# Nanobody mutations at a helix-and-loop site of a dinitrogenase cofactor protein

A binder at this site must cover nonpolar helix surface while accommodating acidic and basic side chains close together, next to a loop of small residues that exposes its backbone. The target was a dinitrogenase iron-molybdenum cofactor protein from Peptococcaceae, and the binder was a 114-residue nanobody (VHH). All structures and effects on binding described here came from structure prediction, not from experiment.

Target sequence: MAVSTGKRDLSGLVDDRFGRCPYFMLCDSDDVEGTAEWKDNPALASTGGAGIAAGEFLDREKVKVLITGSLGPNALRVVQASGVSAFSAPESMTVLESTRAWAKGSLSPITVAGQAHAGER

Starting nanobody sequence: QVQLVETGGGLVQPGGSLRLSCTASGFTGIIYFMTWYRQAPGKQRELVAVILVVDDLTNYTDSVRGRFTISRDNTKNMVYLQMNSLKPEDTAVYYCNVRSAESWGQGTQVTVSS

Co-folded model of the target and the binder:
């Protein structure tokens, strides 16, 4: 499981940006607090196509589930093409809260692209 | 028994070109991405280029954009990196990877020096 965030802490908020968030929290969904790891988003070194670089990173980390605020049109295509299940959480929710909401089935799947952020396309 | 074999490295002068090749074998499951990484001495391995298998969408790290081109052979598990306008800072061992391969190949050395 991966969660887009701006802070290396479970109390950090969900970030709206999949391709441009500073960090991903990676974990086993069965033990979030015990397995949480913090990874820099490798797509930040890229001025265009950040969604493919972030998508490749999630595939390498064997991520099956993504929690983020939104996905731009190209990012949604990449996530769908790579077999990742994406879910939306509001930016008012902490990383930890978002994982609990997902486990309860309270998060909506992302099936419609949000507005593109600068550099995502 | 995943096996990755990188070839095509060498010594070139600044401004020169090289084409790297990677043969991947022993995979089970679906391959979504093919990638090139590089590692200079004393540095961490960094992403250079990525290609999405389903529609050949590509991305590059900014330091190589416009100079390097990733491509693949649809009929074989092969990925290529065409490197043009090479610079001394491109000196590194280059590695390919396909999907979540847990091991790396030996890589291929690229040295750009006058």
């Amino acid at each position: 499981m991966a969660v887009s965030t701006g802070k290396r802490d479970l109390s950090g908020l969900v970030d709206d940006r999949f391709g441009r968030c500073p960090y991903f929290m990676l974990c086993d969904s069965d033990d979030v607090e015990g397995t949480a790891e913090w990874k820099d988003n490798p797509a930040l070194a890229s001025t265009g196509g950040a969604g493919i670089a972030a998508g490749e990173f999630l595939d390498r980390e064997k991520v099956k589930v993504l929690i983020t605020g939104s996905l731009g049109p190209n990012a949604l295509r990449v996530v769908q093409a790579s077999g990742v299940s994406a879910f939306s959480a509001p930016e008012s929710m902490t990383v930890l809260e978002s994982t609990r909401a997902w486990a309860k089935g309270s998060l909506s799947p992302i099936t419609v692209a949000g507005q593109a952020h600068a550099g995502e396309r | 028994q995943v096996q990755l074999v990188e070839t095509g490295g060498g010594l070139v002068q600044p401004g020169g070109s090289l084409r790297l090749s990677c043969t991947a074998s022993g995979f089970t499951g679906i391959i979504y991405f093919m990638t090139w990484y590089r590692q200079a001495p004393g540095k961490q391995r960094e992403l250079v280029a990525v290609i999405l298998v389903v529609d050949d969408l590509t991305n590059y790290t900014d330091s190589v954009r416009g100079r390097f081109t990733i491509s693949r052979d649809n009929t074989k598990n092969m990925v290529y990196l065409q490197m043009n306008s090479l610079k001394p800072e491109d000196t590194a061992v280059y590695y390919c990877n396909v999907r979540s391969a847990e091991s790396w190949g030996q890589g291929t050395q690229v040295t750009v020096s006058s």

Residues were numbered sequentially along each chain, without an antibody numbering scheme. Each mutant was made from, and compared with, the parent sequence, meaning the best design up to that point. All mutations were in the binder.

## CDR3 and CDR1 beside the charged helix

R99I/S100R caused a large predicted loss. In CDR3, Arg99 had only grazed target Asp59, and Ser100 had lain loosely against target Asp59, Arg60 and Lys62. The mutant had no reliable binding pose. An arginine near those basic residues may have been repelled, although the two mutations could not be separated.

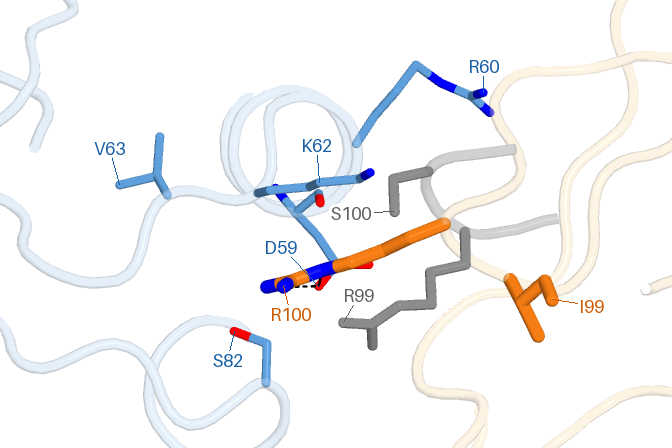
R99I/S100R near target Asp59, Arg60 and Lys62, with old side chains in gray, new ones in orange and target residues in blue. Here and below, any dashes link polar atoms that lie close in one sampled model; a bond that most other predictions lack is treated as absent in the text.

With F33R/R99Y, predicted binding was greatly reduced. Phe33 of CDR1 had rested on target Ile52, Gly55, Glu56, Asp59, Val78 and Ser82. No dependable pose emerged, possibly because a flexible, charged arginine replaced a flat ring on partly nonpolar surface, though Tyr99 may also have contributed.

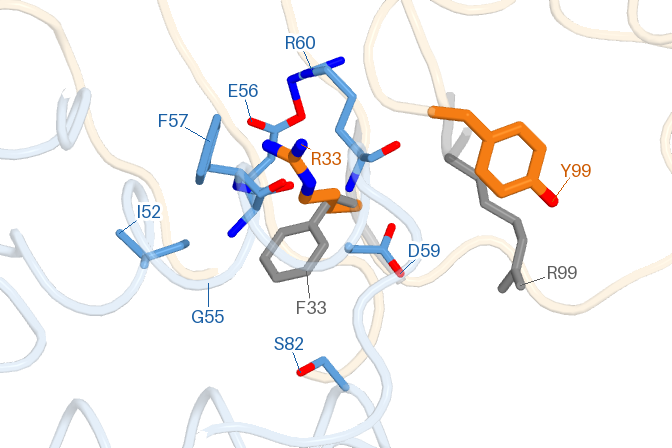
F33R/R99Y laid onto the parent pose, near target Ile52, Glu56 and Asp59.

## CDR2 at the target loop

N59W left predicted binding essentially unchanged. Binder Asn59 had hydrogen-bonded to target Ser46 and the Gly49 backbone, and packed against Gly49 and Ile52. Tryptophan bonded to Ser46 and the Gly48 backbone and extended the packing to Ser46 and Ala53. Lost contacts elsewhere, including binder Phe33 with target Ile52, may have offset this.

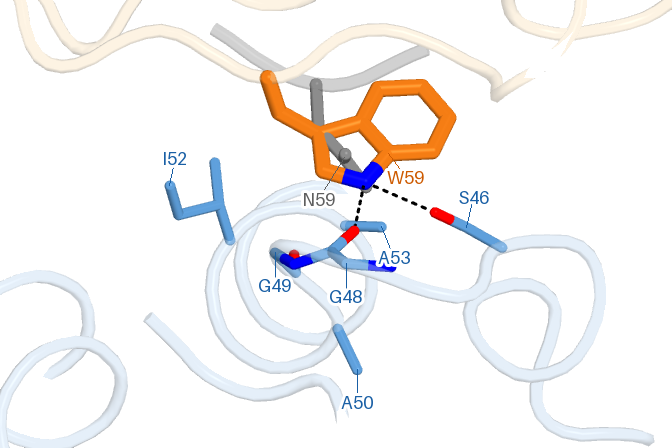
N59W beside target Ser46, Gly48, Gly49, Ile52 and Ala53.

N59W/R99A gave a predicted gain and became the parent sequence. Trp59 covered the same patch, Ala99 packed against target Asp59, and binder Asp62 and the Tyr60 backbone gained hydrogen bonds to target Ser46. Since N59W alone had been neutral, the gain pointed to R99A, at least alongside Trp59. The smaller side chain may have allowed a closer fit.

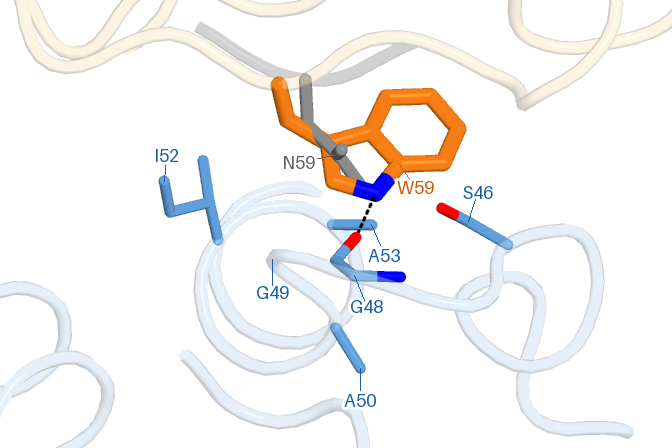
N59W of the N59W/R99A mutant, with target Ser46, Gly48, Gly49 and Ile52.

## The CDR1 aromatic residues

Y32L/A99N was predicted to be very harmful. Binder Tyr32 had lain against target Ala81 and Ser82, and Ala99 against target Asp59. The mutant could not be placed with confidence, which could reflect either the missing ring or the larger, polar residue at 99.

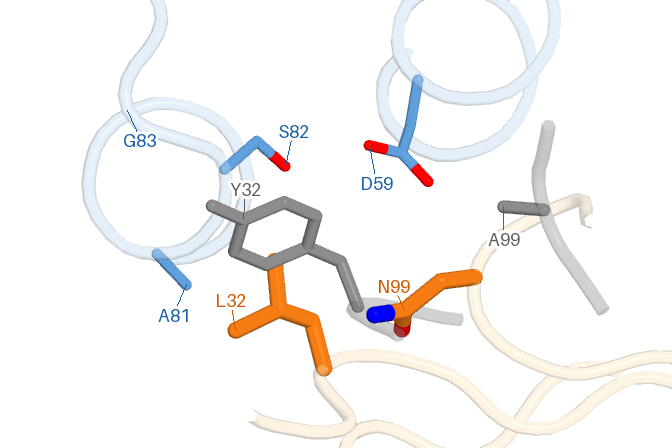
Y32L/A99N near target Asp59, Ala81 and Ser82.

F33V alone produced a large predicted loss, again with no reliable pose. Valine retained the hydrophobicity of phenylalanine but was probably too short to span the target helices from Gly55 and Glu56 to Val78 and Ser82.

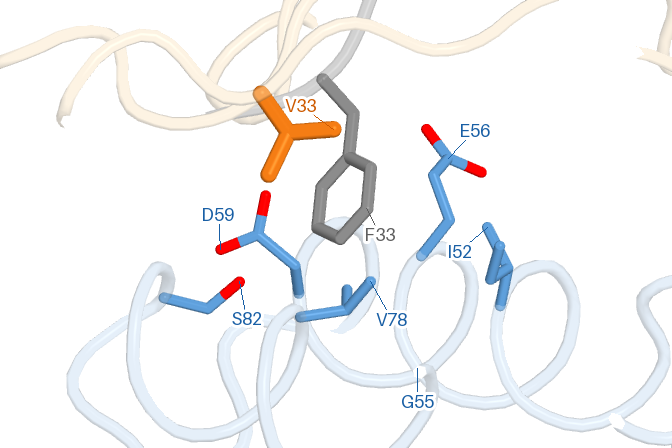
F33V facing target Gly55, Glu56, Val78 and Ser82.

## Around target Ile52 and Glu56

L57G improved predicted binding and was carried forward. Leu57 of CDR2 had packed against target Ile52, which glycine scarcely reached, and binder Tyr37 lost its hydrogen bond to target Glu56. The contacts did not explain the gain, although glycine may have eased the conformation of CDR2.

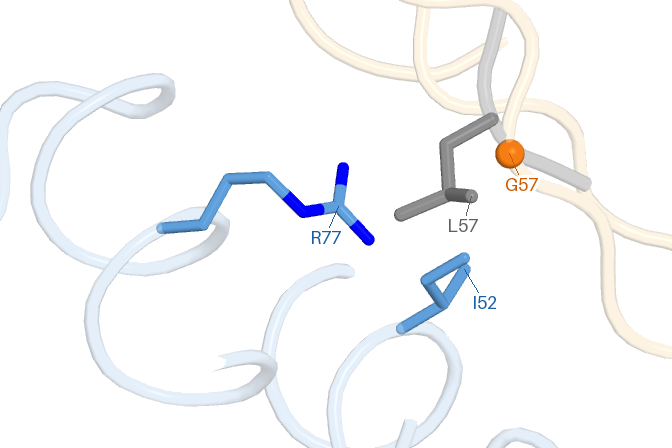
L57G near target Ile52 and Arg77.

Predicted binding was reduced by V50S. Binder Val50 had packed against target Ile52 and Glu56, whereas serine made only marginal contact. Binder Thr35 and Tyr37 gained hydrogen bonds to Glu56, but the bonds from binder Tyr60 and Asp62 to target Ser46 disappeared. The new polar contacts apparently did not make up for these losses and the weaker nonpolar packing.

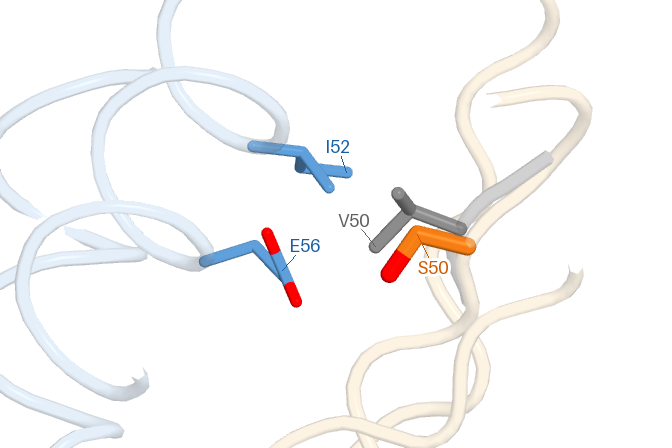
V50S beside target Ile52 and Glu56.

For Y32R/V50S, the predicted loss was large. Binder Arg32 formed a salt bridge with target Asp59 and still touched Ser82, but left Ala81, while Ser50 packed only against target Ile52. The pose shifted, and binder Phe33 lost target Gly55. This mutant fared worse than V50S alone, suggesting that the salt bridge was a poor exchange for the tyrosine ring.

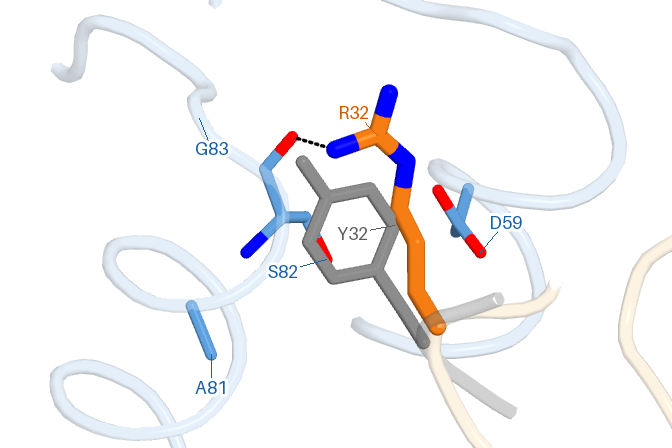
Y32R of the Y32R/V50S mutant, with target Asp59, Ala81 and Ser82.

## The helix face and its rim

F33R/A99S sharply reduced predicted binding. It removed the Phe33 ring from the helices and added a hydroxyl where Ala99 now packed against target Asp59 and Arg60. No trustworthy pose was found, as with the earlier Arg33 mutant, but the role of Ser99 was unresolved.

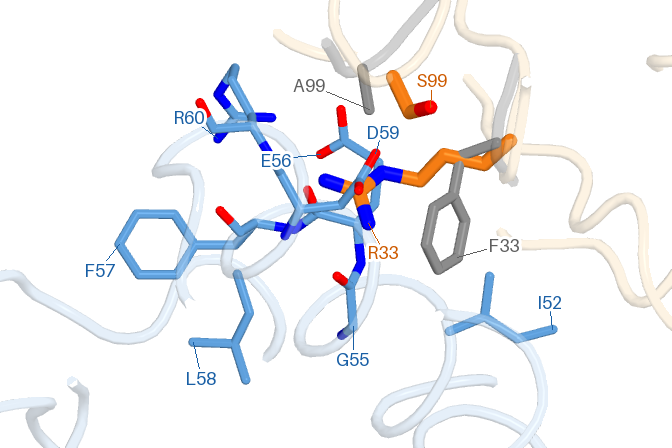
F33R/A99S laid onto the parent pose, near target Glu56, Asp59 and Arg60.

A large predicted loss followed F33Y/T58I, which lacked a credible pose. Thr58 of CDR2 had only brushed target Ile52, whereas Phe33 was extensively packed. There may have been no room for the tyrosine hydroxyl, although an effect of Ile58 could not be excluded.

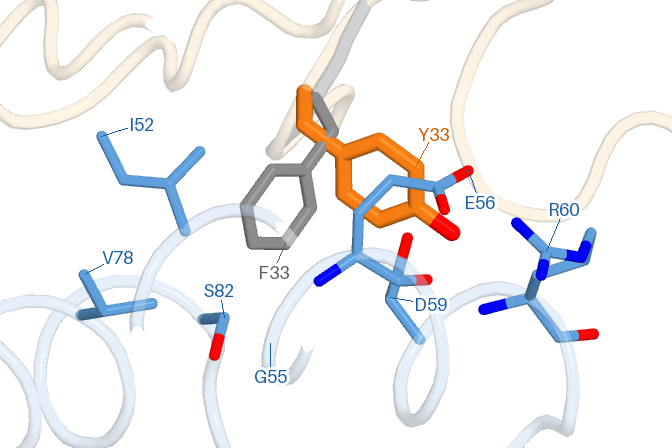
F33Y of the F33Y/T58I mutant, laid onto the parent pose near target Gly55, Glu56 and Val78.

E102T was predicted to be strongly harmful and yielded no reliable pose. Glu102 of CDR3 had formed a salt bridge with target Lys62 in the starting design but had no persistent target contact in this parent. The contacts therefore left the loss unexplained; longer-range attraction or support of CDR3 were possibilities.

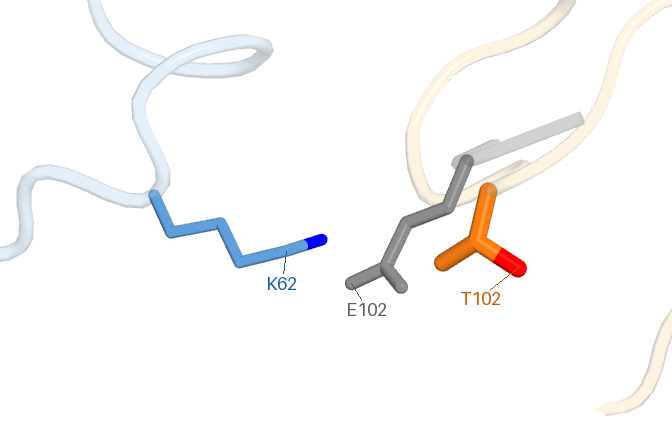
E102T laid onto the parent pose, near target Lys62.

With Y32L/W59F, predicted binding fell steeply and no pose was well defined. Binder Phe59 lacked the indole NH with which tryptophan could bond to the target Gly48 backbone, and offered less surface to Ser46, Gly49, Ile52 and Ala53. However, Y32L had also accompanied an earlier large loss, so W59F could not be singled out.

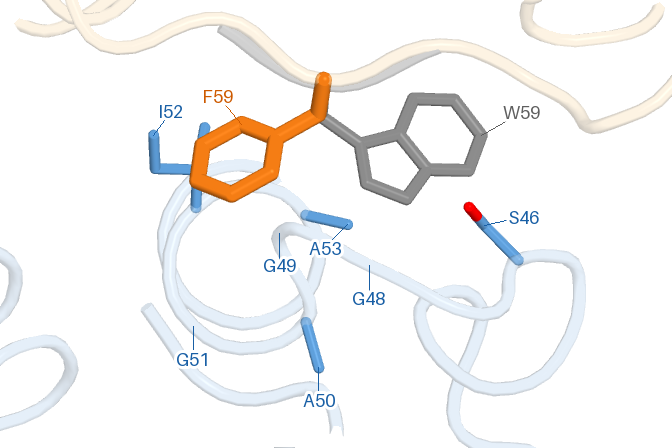
W59F of the Y32L/W59F mutant, laid onto the parent pose near target Ser46, Gly48 and Ile52.

Y32N/F33H likewise gave a large predicted loss without a dependable pose. Both CDR1 rings were replaced by smaller, more polar side chains, which probably covered the target surface from Gly55 to Ala81 and Ser82 less well.

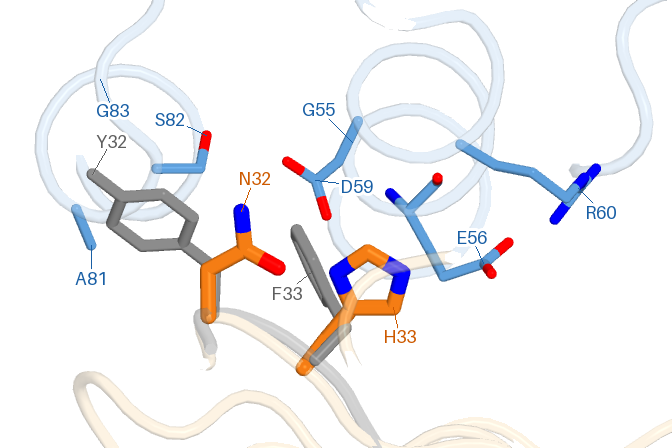
Y32N/F33H laid onto the parent pose, near target Gly55, Asp59, Ala81 and Ser82.

## Peripheral and charged positions

T58W/S100G was predicted to be roughly harmless, and the parent sequence was retained. Binder Trp58 merely skimmed target Gly49 and Ile52, and Gly100 gave up the faint contacts of serine with target Asp59 and Lys62. Both positions appeared peripheral, although hydrogen bonds to target Ser46 and Gly48 were lost elsewhere.

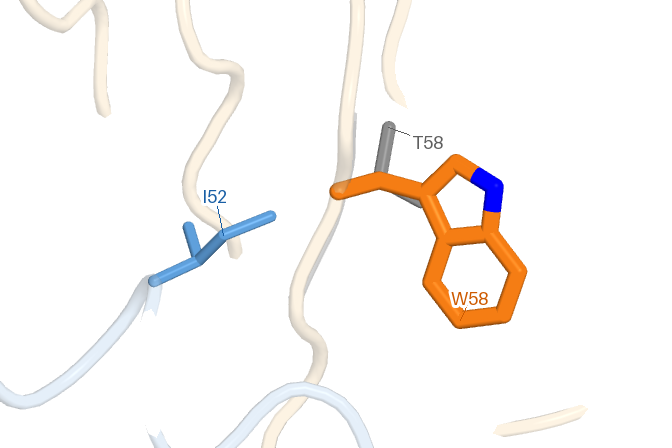
T58W of the T58W/S100G mutant, near target Ile52.

F33V/D55Q greatly reduced predicted binding and left the pose undetermined. Glutamine could not preserve the salt bridge from binder Asp55 to target Arg77. F33V had already caused a large loss alone, so the value of that bridge remained unknown.

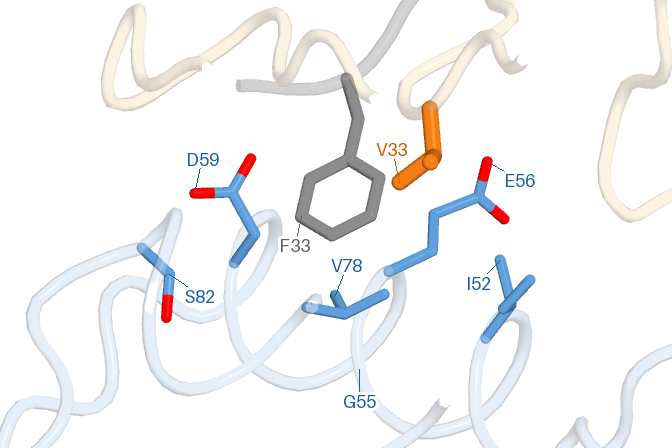
F33V of the F33V/D55Q mutant, with target Gly55, Glu56, Val78 and Ser82.

T35R/S100Q improved predicted binding and became the parent sequence. Thr35 of CDR1 had simply packed against target Glu56. Arginine kept that contact, hydrogen-bonded to the Glu56 backbone and formed salt bridges with target Glu56 and Asp59, while Gln100 had no lasting contact. Binder Arg65 gained a hydrogen bond to target Thr47, whereas binder Phe33 lost target Val78 and binder Tyr37 lost its bond to target Arg60. Charge pairing by Arg35 was the likeliest source of the gain, although it was not tested alone.

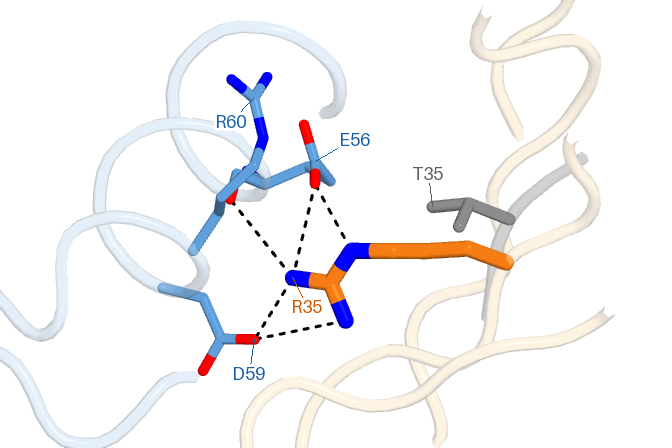
T35R of the T35R/S100Q mutant, with target Glu56, Asp59 and Arg60.

## What the predictions favored at this site

The best design carried T35R/L57G/N59W/R99A/S100Q. Its predicted binding was greatly improved over the start, and its interface was modelled with moderate confidence.

Final nanobody sequence: QVQLVETGGGLVQPGGSLRLSCTASGFTGIIYFMRWYRQAPGKQRELVAVILVVDDGTWYTDSVRGRFTISRDNTKNMVYLQMNSLKPEDTAVYYCNVAQAESWGQGTQVTVSS

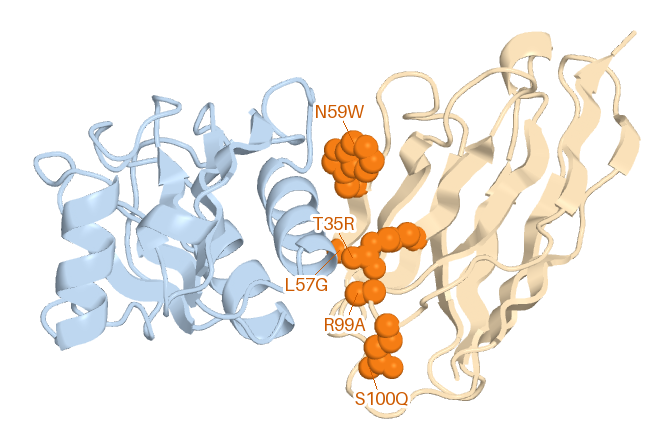
The final complex, with the target in pale blue, the binder in pale orange and side chains that differ from the start as orange spheres.

On the target helices, the predictions favored phenylalanine at binder position 33, tyrosine at 32 over Ala81 and Ser82, and nonpolar valine at 50 against Ile52. They favored arginine at 35, reaching target Glu56 and Asp59, together with small residues at 57 (glycine) and 99 (alanine). At the target loop from Ser46 to Gly49, either tryptophan or asparagine served at binder position 59, and framework Asp62 and Arg65 supplied hydrogen bonds in the best design. Binder Asp55 paired with target Arg77, though its importance was not isolated.

The predictions argued against shortening Phe33, making position 50 small and polar, or replacing Glu102 with threonine. Every mutant that altered Tyr32 or Phe33 suffered a large predicted loss, although most also carried another mutation. Opposite charge alone did not appear sufficient: arginine suited the acidic patch when added beside the CDR1 rings, but not in mutants where it replaced one.